Q: The target is the Peptidase propeptide and YPEB domain protein from Tepidimonas: MALALTIAWPLAQADRALDHRRAREAVLAGEIRPLAEILQRVQPLLDGEIIATELEREHGRWVYEFKVLRSDGRVVEWSVDAREGNVLKTEVKRGKR

The starting design is a 63-residue minibinder: MKTLIEELKELIEKGDVSSHREMQRILLKIVFEEPGESDEVFDLLFKLQDFYKENIDKWEEQQ

Predicted complex (target, then binder):
């Protein structure tokens, strides 16, 4: 009886903690390149200030996402494969005129 | 004299949304200055990511 009650609220926090643990394990196992290596490869390409960094799992792979504020005020999101460091996608997020 | 790690932790704890860009700059300085795989630095990456999602990315969802 007590088991059902203790599971209900913390599931959302446990999902985040599990994702963080999985990512940490993937870095340690060599499945994700360290952020410093990714940045050394991509930062010269970004042409702006990185204002947000996220590491997320998408379609069975780990992806670093960088939001980059360009000098013209636009924000461009770069999705970078966390294993190989290849740019997967760029998308203008703040181009609303 | 505070370390960059201590400074970042303090800014995140204060939780001022206007400081997020400074938090991001400090994180990147830490990442470039420490050889990359410390558990503490990785934990800070996720703490800042959570801060961003809860306090800034939420603005974009309201649209």
């Amino acid at each position: 009886m007590a088991l059902a009650l203790t599971i209900a609220w913390p599931l959302a926090q446990a999902d985040r903690a599990l994702d963080h643990r999985r990512a940490r394990e993937a870095v340690l196992a060599g499945e994700i390149r360290p952020l410093a290596e990714i940045l050394q490869r991509v930062q010269p390409l970004l042409d702006g200030e990185i204002i947000a960094t996220e590491l997320e799992r998408e379609h069975g792979r780990w992806v670093y996402e960088f939001k980059v504020l360009r000098s013209d005020g636009r924000v461009v999101e770069w999705s970078v494969d966390a294993r190989e460091g290849n740019v997967l996608k760029t998308e203008v997020k703040r181009g609303k005129r | 004299m505070k370390t960059l790690i201590e400074e970042l932790k303090e800014l995140i704890e204060k939780g001022d949304v206007s400081s997020h860009r400074e938090m991001q700059r400090i994180l990147l300085k830490i990442v470039f200055e420490e050889p990359g795989e410390s558990d503490e630095v990785f934990d800070l990456l996720f703490k800042l990511q959570d801060f961003y999602k809860e306090n800034i990315d939420k603005w974009e969802e309201q649209q």

Where do they meet?

A: The binder's second and third helices cover the target's strand residues Glu49 to Glu56 and helical surfaces around Arg24 and Leu35. Every structure and outcome here comes from computation, with no affinity measured.

Q: What about changing the binder's glutamate 37 to glutamine and glutamine 63 to asparagine? Both sit in loops, the first against target Pro34, the second grazing Lys96.

A: Predicted affinity holds level, so the parent sequence, the best design so far, stays. Binder Gln37 adds a hydrogen bond to target Leu35's backbone, without evident benefit.

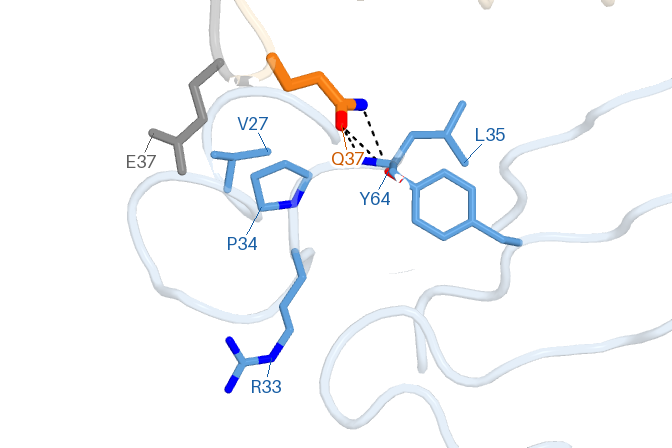
Glutamate 37 to glutamine near target Pro34 and Leu35, with the old side chain gray, the new orange and target residues blue. Here and below, any dashes link polar atoms that lie close in one sampled model; a bond that most other predictions lack is treated as absent in the text.

Q: And glutamine 24 to phenylalanine with phenylalanine 46 to isoleucine? In helix two, Gln24 lies along target Ile50 to Ala52 and hydrogen-bonds to Thr53. In helix three, Phe46 touches target His20, Ala23 and Leu55.

A: Predicted affinity falls. Binder Phe24 cannot make those hydrogen bonds, and Ile46 reaches only target His20. Either loss could be responsible.

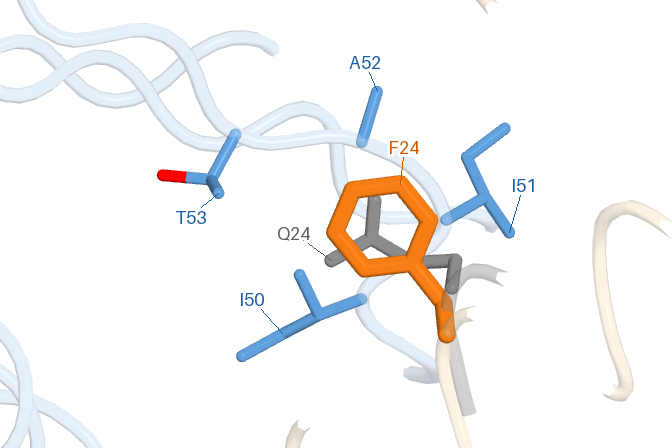
Glutamine 24 to phenylalanine beside target Ile50 to Thr53.

Q: What of phenylalanine 42 to tyrosine and glutamate 54 to serine, in helix three? The ring contacts target Ala23, Arg24, Val27 and Leu55; the acid pairs with Arg16.

A: Little changes in predicted affinity. Binder Tyr42 hydrogen-bonds to target Tyr64 and Leu35's backbone, while the salt bridge disappears. The effects may cancel, or both be small.

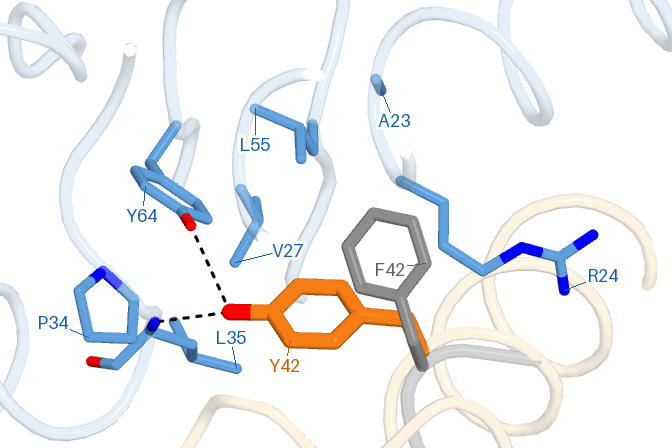
Phenylalanine 42 to tyrosine among target Val27, Leu35 and Tyr64.

Q: Suppose phenylalanine 42 to tyrosine comes with phenylalanine 46 to tyrosine, altering both rings that touch target Ala23 and Leu55?

A: This variant roughly matches the parent sequence in predicted affinity. Binder Tyr42 bonds as before, and Tyr46 keeps its position's packing while bonding to target Leu55's backbone. The new bonds may only repay the cost of taking hydroxyls out of water.

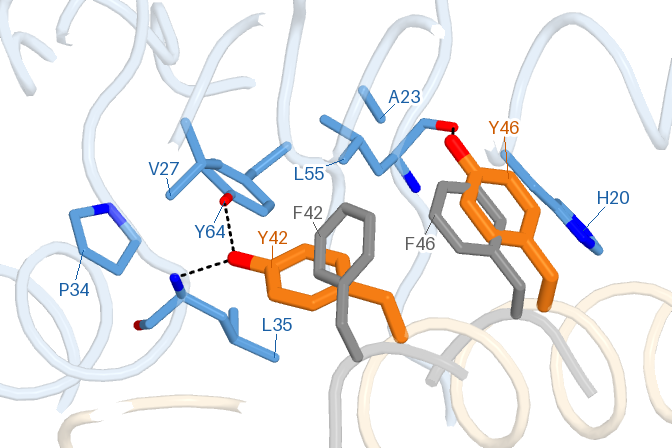
Phenylalanines 42 and 46 to tyrosine near target Leu35, Leu55 and Tyr64.

Q: How about serine 19 to tyrosine and leucine 45 to glutamine? The loop serine has no lasting contact, and the helix-three leucine rests on target Thr53.

A: Predicted affinity rises, and both substitutions enter the parent sequence. Binder Gln45 now touches target Leu35, while Tyr19 finds no stable partner. These contacts do not explain the gain.

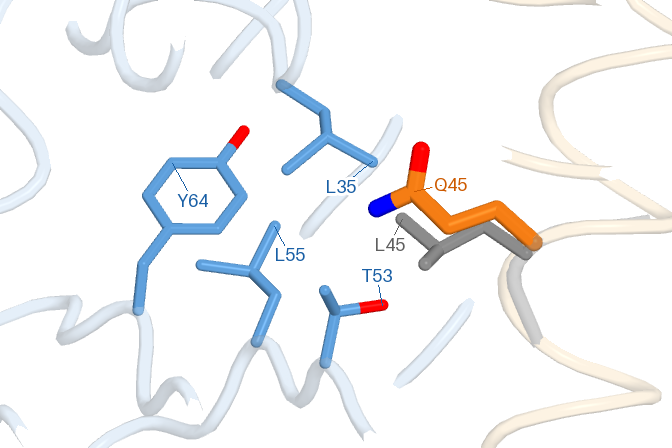
Leucine 45 to glutamine near target Leu35 and Thr53.

Q: What follows from phenylalanine 46 to methionine and tyrosine 52 to histidine? The first touches target His20, Ala23 and Leu55; the second, further along helix three, Ala52 and Lys67.

A: Predicted affinity falls sharply. The variant cannot be placed reliably on the target, so lost packing from the two large rings is only a guess.

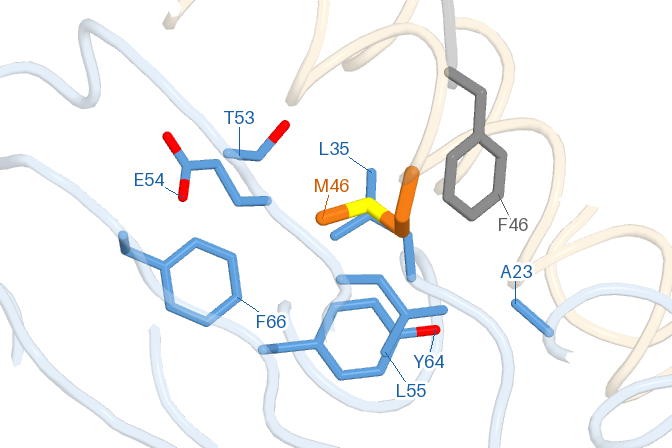
Phenylalanine 46 to methionine, overlaid on the earlier design's pose, near target Ala23 and Leu55.

Q: And phenylalanine 42 to isoleucine with phenylalanine 46 to tyrosine? Here the first ring meets target Ala23, Arg24 and Val27, the second His20, Ala23 and Leu55.

A: The variant's predicted affinity falls. Binder Ile42 misses target Ala23, while Tyr46 retains its packing and bonds to Leu55's backbone. Reduced coverage at position 42 may matter in this setting, though it is not isolated.

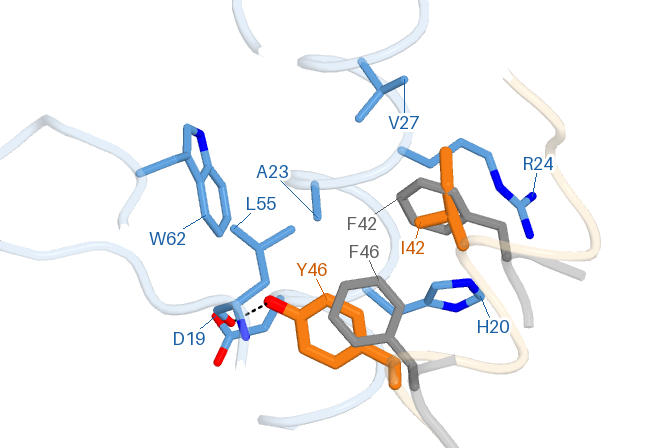
Phenylalanine 42 to isoleucine and phenylalanine 46 to tyrosine near target Ala23, Val27 and Leu55.

Q: What about tyrosine 52 to glutamine and glutamate 60 to isoleucine? The tyrosine lies against target Ala52 and Lys67; the glutamate, late in helix three, has no consistent partner.

A: Predicted affinity rises, and both are carried forward. Binder Gln52 hydrogen-bonds to the backbone of target Ile51 and Thr53. Binder Ile60 nestles against target Ile51, Lys67, Val75 and Arg94, its backbone bonding to Arg94. An amide suits exposed strand backbone and isoleucine suits a nonpolar patch, so either could contribute.

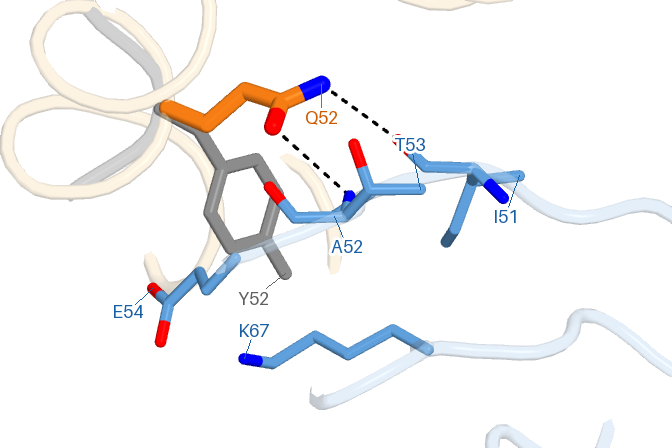
Tyrosine 52 to glutamine beside target Ile51, Ala52 and Thr53.

Q: Take glutamate 37 to leucine and glutamine 45 to tyrosine. The glutamate now touches target Pro34 and hydrogen-bonds with Arg24 and Leu35; the glutamine touches Leu35.

A: Here predicted affinity falls. Binder Leu37 loses those bonds, and although Tyr45 reaches target Glu54 and Leu55, binder Gln52 loses its bond to Ile51. The loop may loosen, or the bulky ring may displace the helix.

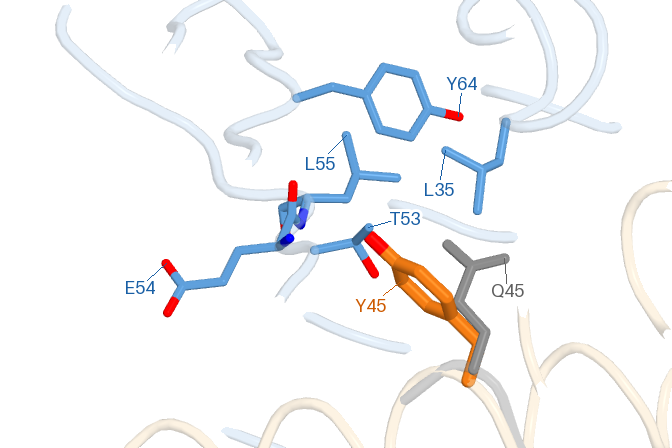
Glutamine 45 to tyrosine near target Leu35, Glu54 and Leu55.

Q: How do aspartate 39 to threonine and glutamine 49 to tyrosine fare? In helix three, the acid pairs with target Arg24, while the amide touches Glu54 and bonds to Leu55's backbone.

A: There is a large fall in predicted affinity. Both new residues still touch the target, but the salt bridge and backbone bond are gone. Packing alone probably cannot replace one or both.

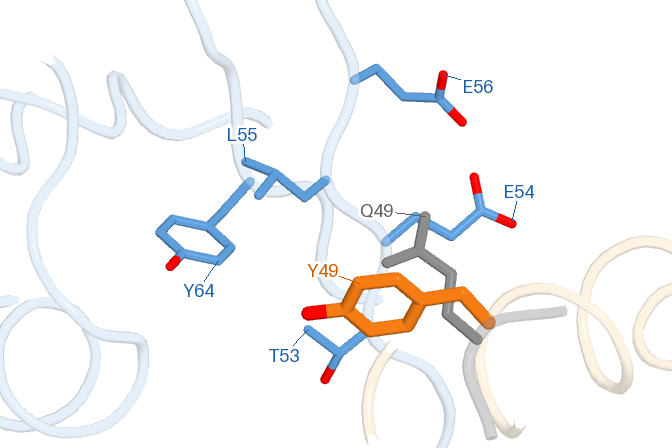
Glutamine 49 to tyrosine beside target Thr53, Glu54 and Leu55.

Q: And aspartate 50 to glutamine with glutamine 52 to valine? The aspartate only brushes target Arg16 and His20; the glutamine bonds to Ile51 and Thr53.

A: Predicted affinity falls. Binder Gln50 remains peripheral, and Val52 touches target Ala52 but cannot hydrogen-bond through its side chain. That is a plausible cause, though binder Phe46 also loses packing.

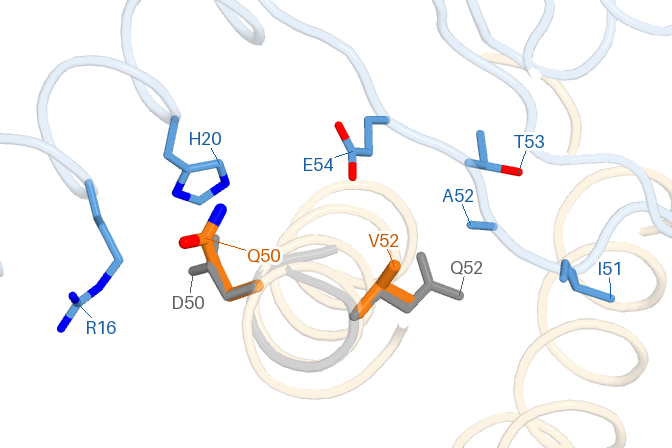
Aspartate 50 to glutamine and glutamine 52 to valine near target Arg16, Ile51 and Thr53.

Q: What of lysine 53 to arginine and isoleucine 56 to phenylalanine, also in helix three? The lysine touches target Glu54 and pairs with Glu56; the isoleucine meets Lys67.

A: Predicted affinity is essentially unchanged. Binder Arg53 pairs with both glutamates and Phe56 adds target Ile51, but binder Gln52 loses its bond to Thr53, perhaps offsetting the gains.

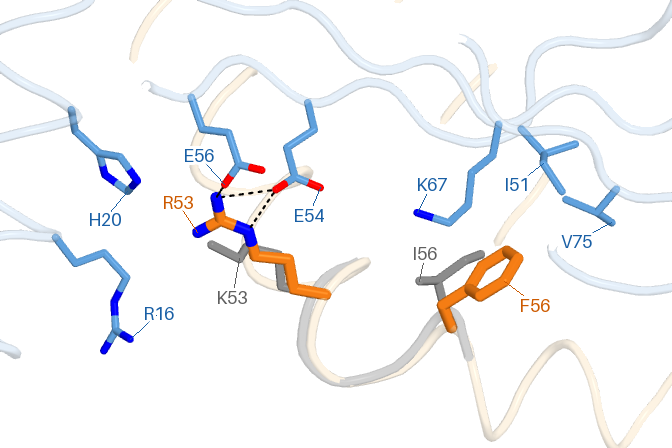
Lysine 53 to arginine and isoleucine 56 to phenylalanine near target Glu54, Glu56 and Lys67.

Q: Consider arginine 21 to alanine and glutamate 37 to aspartate. The helix-two arginine pairs with target Glu49; the glutamate contacts Arg24, Pro34 and Leu35.

A: The variant stays about level in predicted affinity. Binder Ala21 hardly reaches target Glu49, and Asp37 shifts to Leu28 while keeping its backbone bond to Arg24. The salt bridge seems dispensable, as exposed ones often are.

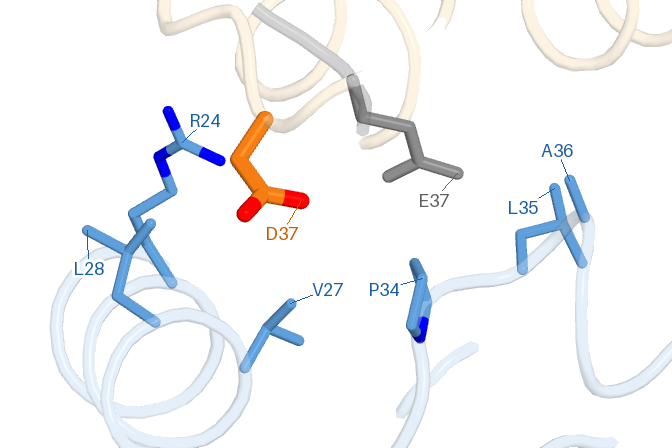
Glutamate 37 to aspartate near target Arg24, Leu28 and Pro34.

Q: What about glutamine 24 to methionine and glycine 36 to proline? The glutamine now lies on target Ile50 to Ala52 without hydrogen bonds, and the loop glycine skims Arg24.

A: Predicted affinity rises, and this variant becomes the parent sequence. Binder Met24 spans target Ile50 to Thr53, and Pro36 meets Pro34. A flexible nonpolar chain may suit this strand better than an unpaired amide, and proline may steady the loop.

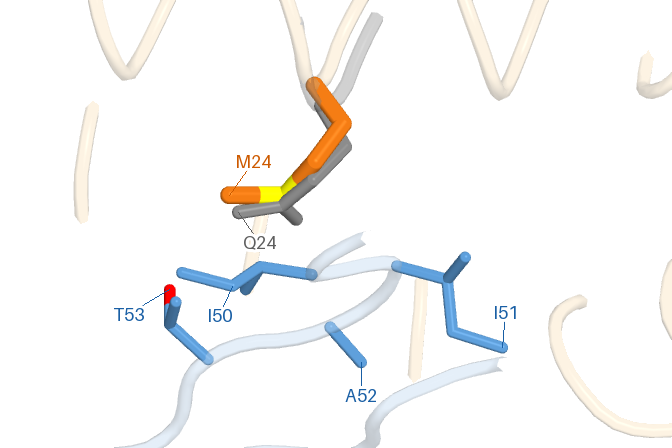
Glutamine 24 to methionine along target Ile50 to Thr53.

Q: And glutamate 54 to aspartate with isoleucine 60 to leucine? The acid pairs with target Arg16; the isoleucine touches Ile51, Val75 and Arg94.

A: Predicted affinity barely moves. The salt bridge survives, and binder Leu60 keeps target Ile51, Val75 and the backbone bond to Arg94. Similar chemistry apparently suffices.

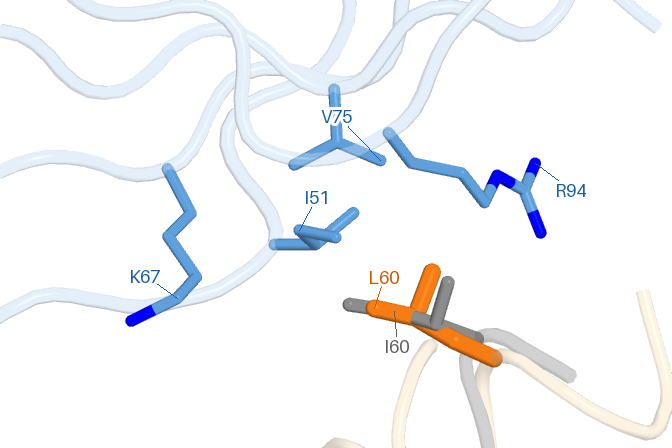
Isoleucine 60 to leucine among target Ile51, Val75 and Arg94.

Q: How about phenylalanine 32 to tyrosine and phenylalanine 42 to isoleucine? The first, in helix two, covers target Ala36, Leu39 and Gln40; the second now touches Arg24 and Val27.

A: Predicted affinity holds steady. Binder Tyr32 trades its packing for a hydrogen bond to target Gln43, and Ile42 meets Arg24 and Leu28. Isoleucine may be tolerated here because position 42 has no Ala23 contact left to lose.

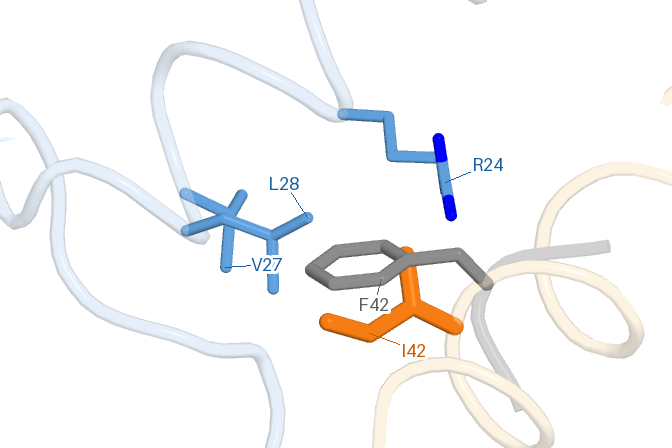
Phenylalanine 42 to isoleucine near target Arg24, Val27 and Leu28.

Q: What happens with methionine 24 to asparagine and phenylalanine 42 to tyrosine? The methionine covers target Ile50 to Thr53, the ring Arg24 and Val27.

A: Predicted affinity falls steeply, and no dependable arrangement of the complex emerges. Since earlier variants tolerate binder Tyr42, the short, polar Asn24 is the likelier cause.

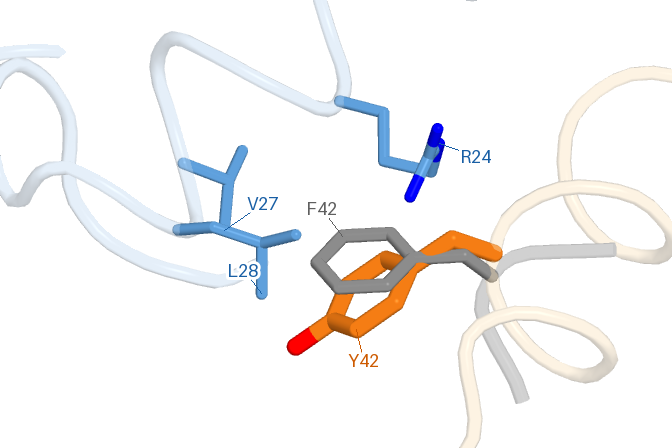
Phenylalanine 42 to tyrosine near target Arg24, Val27 and Leu28.

Q: And phenylalanine 46 to methionine with lysine 53 to glutamine? The ring touches target His20, Ala23 and Leu55; the lysine pairs with Glu54 and Glu56.

A: Predicted affinity is about the same. Binder Met46 keeps only target His20, and Gln53 hydrogen-bonds to Glu54. The contacts leave this tolerance unexplained, but it casts suspicion on binder His52 in the earlier Met46 variant.

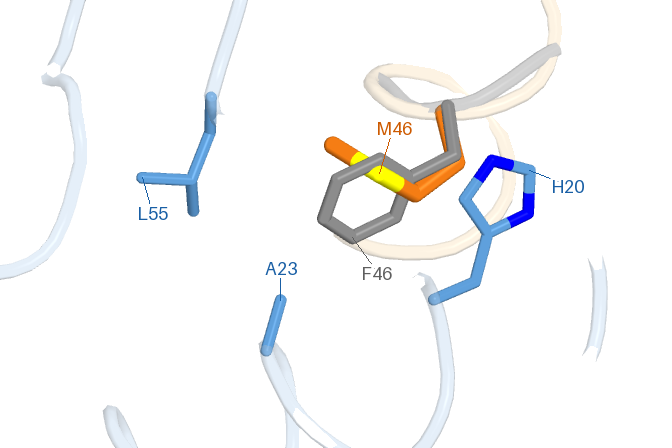
Phenylalanine 46 to methionine near target His20, Ala23 and Leu55.

Q: Which design is best overall?

A: The one carrying Tyr19, Met24, Pro36, Gln45, Gln52 and Ile60, with predicted affinity far above the start: MKTLIEELKELIEKGDVSYHREMMRILLKIVFEEPPESDEVFDLQFKLQDFQKENIDKWIEQQ

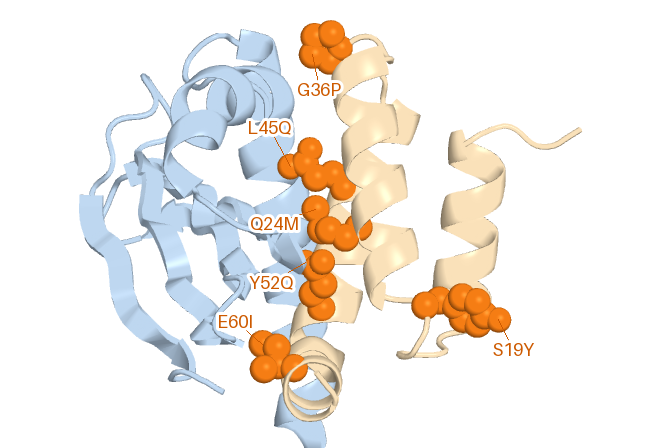
The final complex, with the target pale blue, the binder pale orange and side chains that differ from the start as orange spheres.

Q: What does this target want from a binder?

A: The predictions favor glutamines at binder positions 49 and 52 to hydrogen-bond with the target's strand backbone, flexible nonpolar methionine at 24 along that strand, and isoleucine or leucine at 60 against target Ile51 and Val75. They also favor binder Pro36, Gln45 and an acid at 39 facing target Arg24. Because substitutions come in pairs, each preference is an inference.

Binder positions 42 and 46 supply packing but accept some other large, mostly nonpolar side chains, depending on context, and the salt bridges from 21, 53 and 54 appear optional. The predictions favor avoiding asparagine or phenylalanine at 24, tyrosine at 45 or 49, and valine or histidine at 52.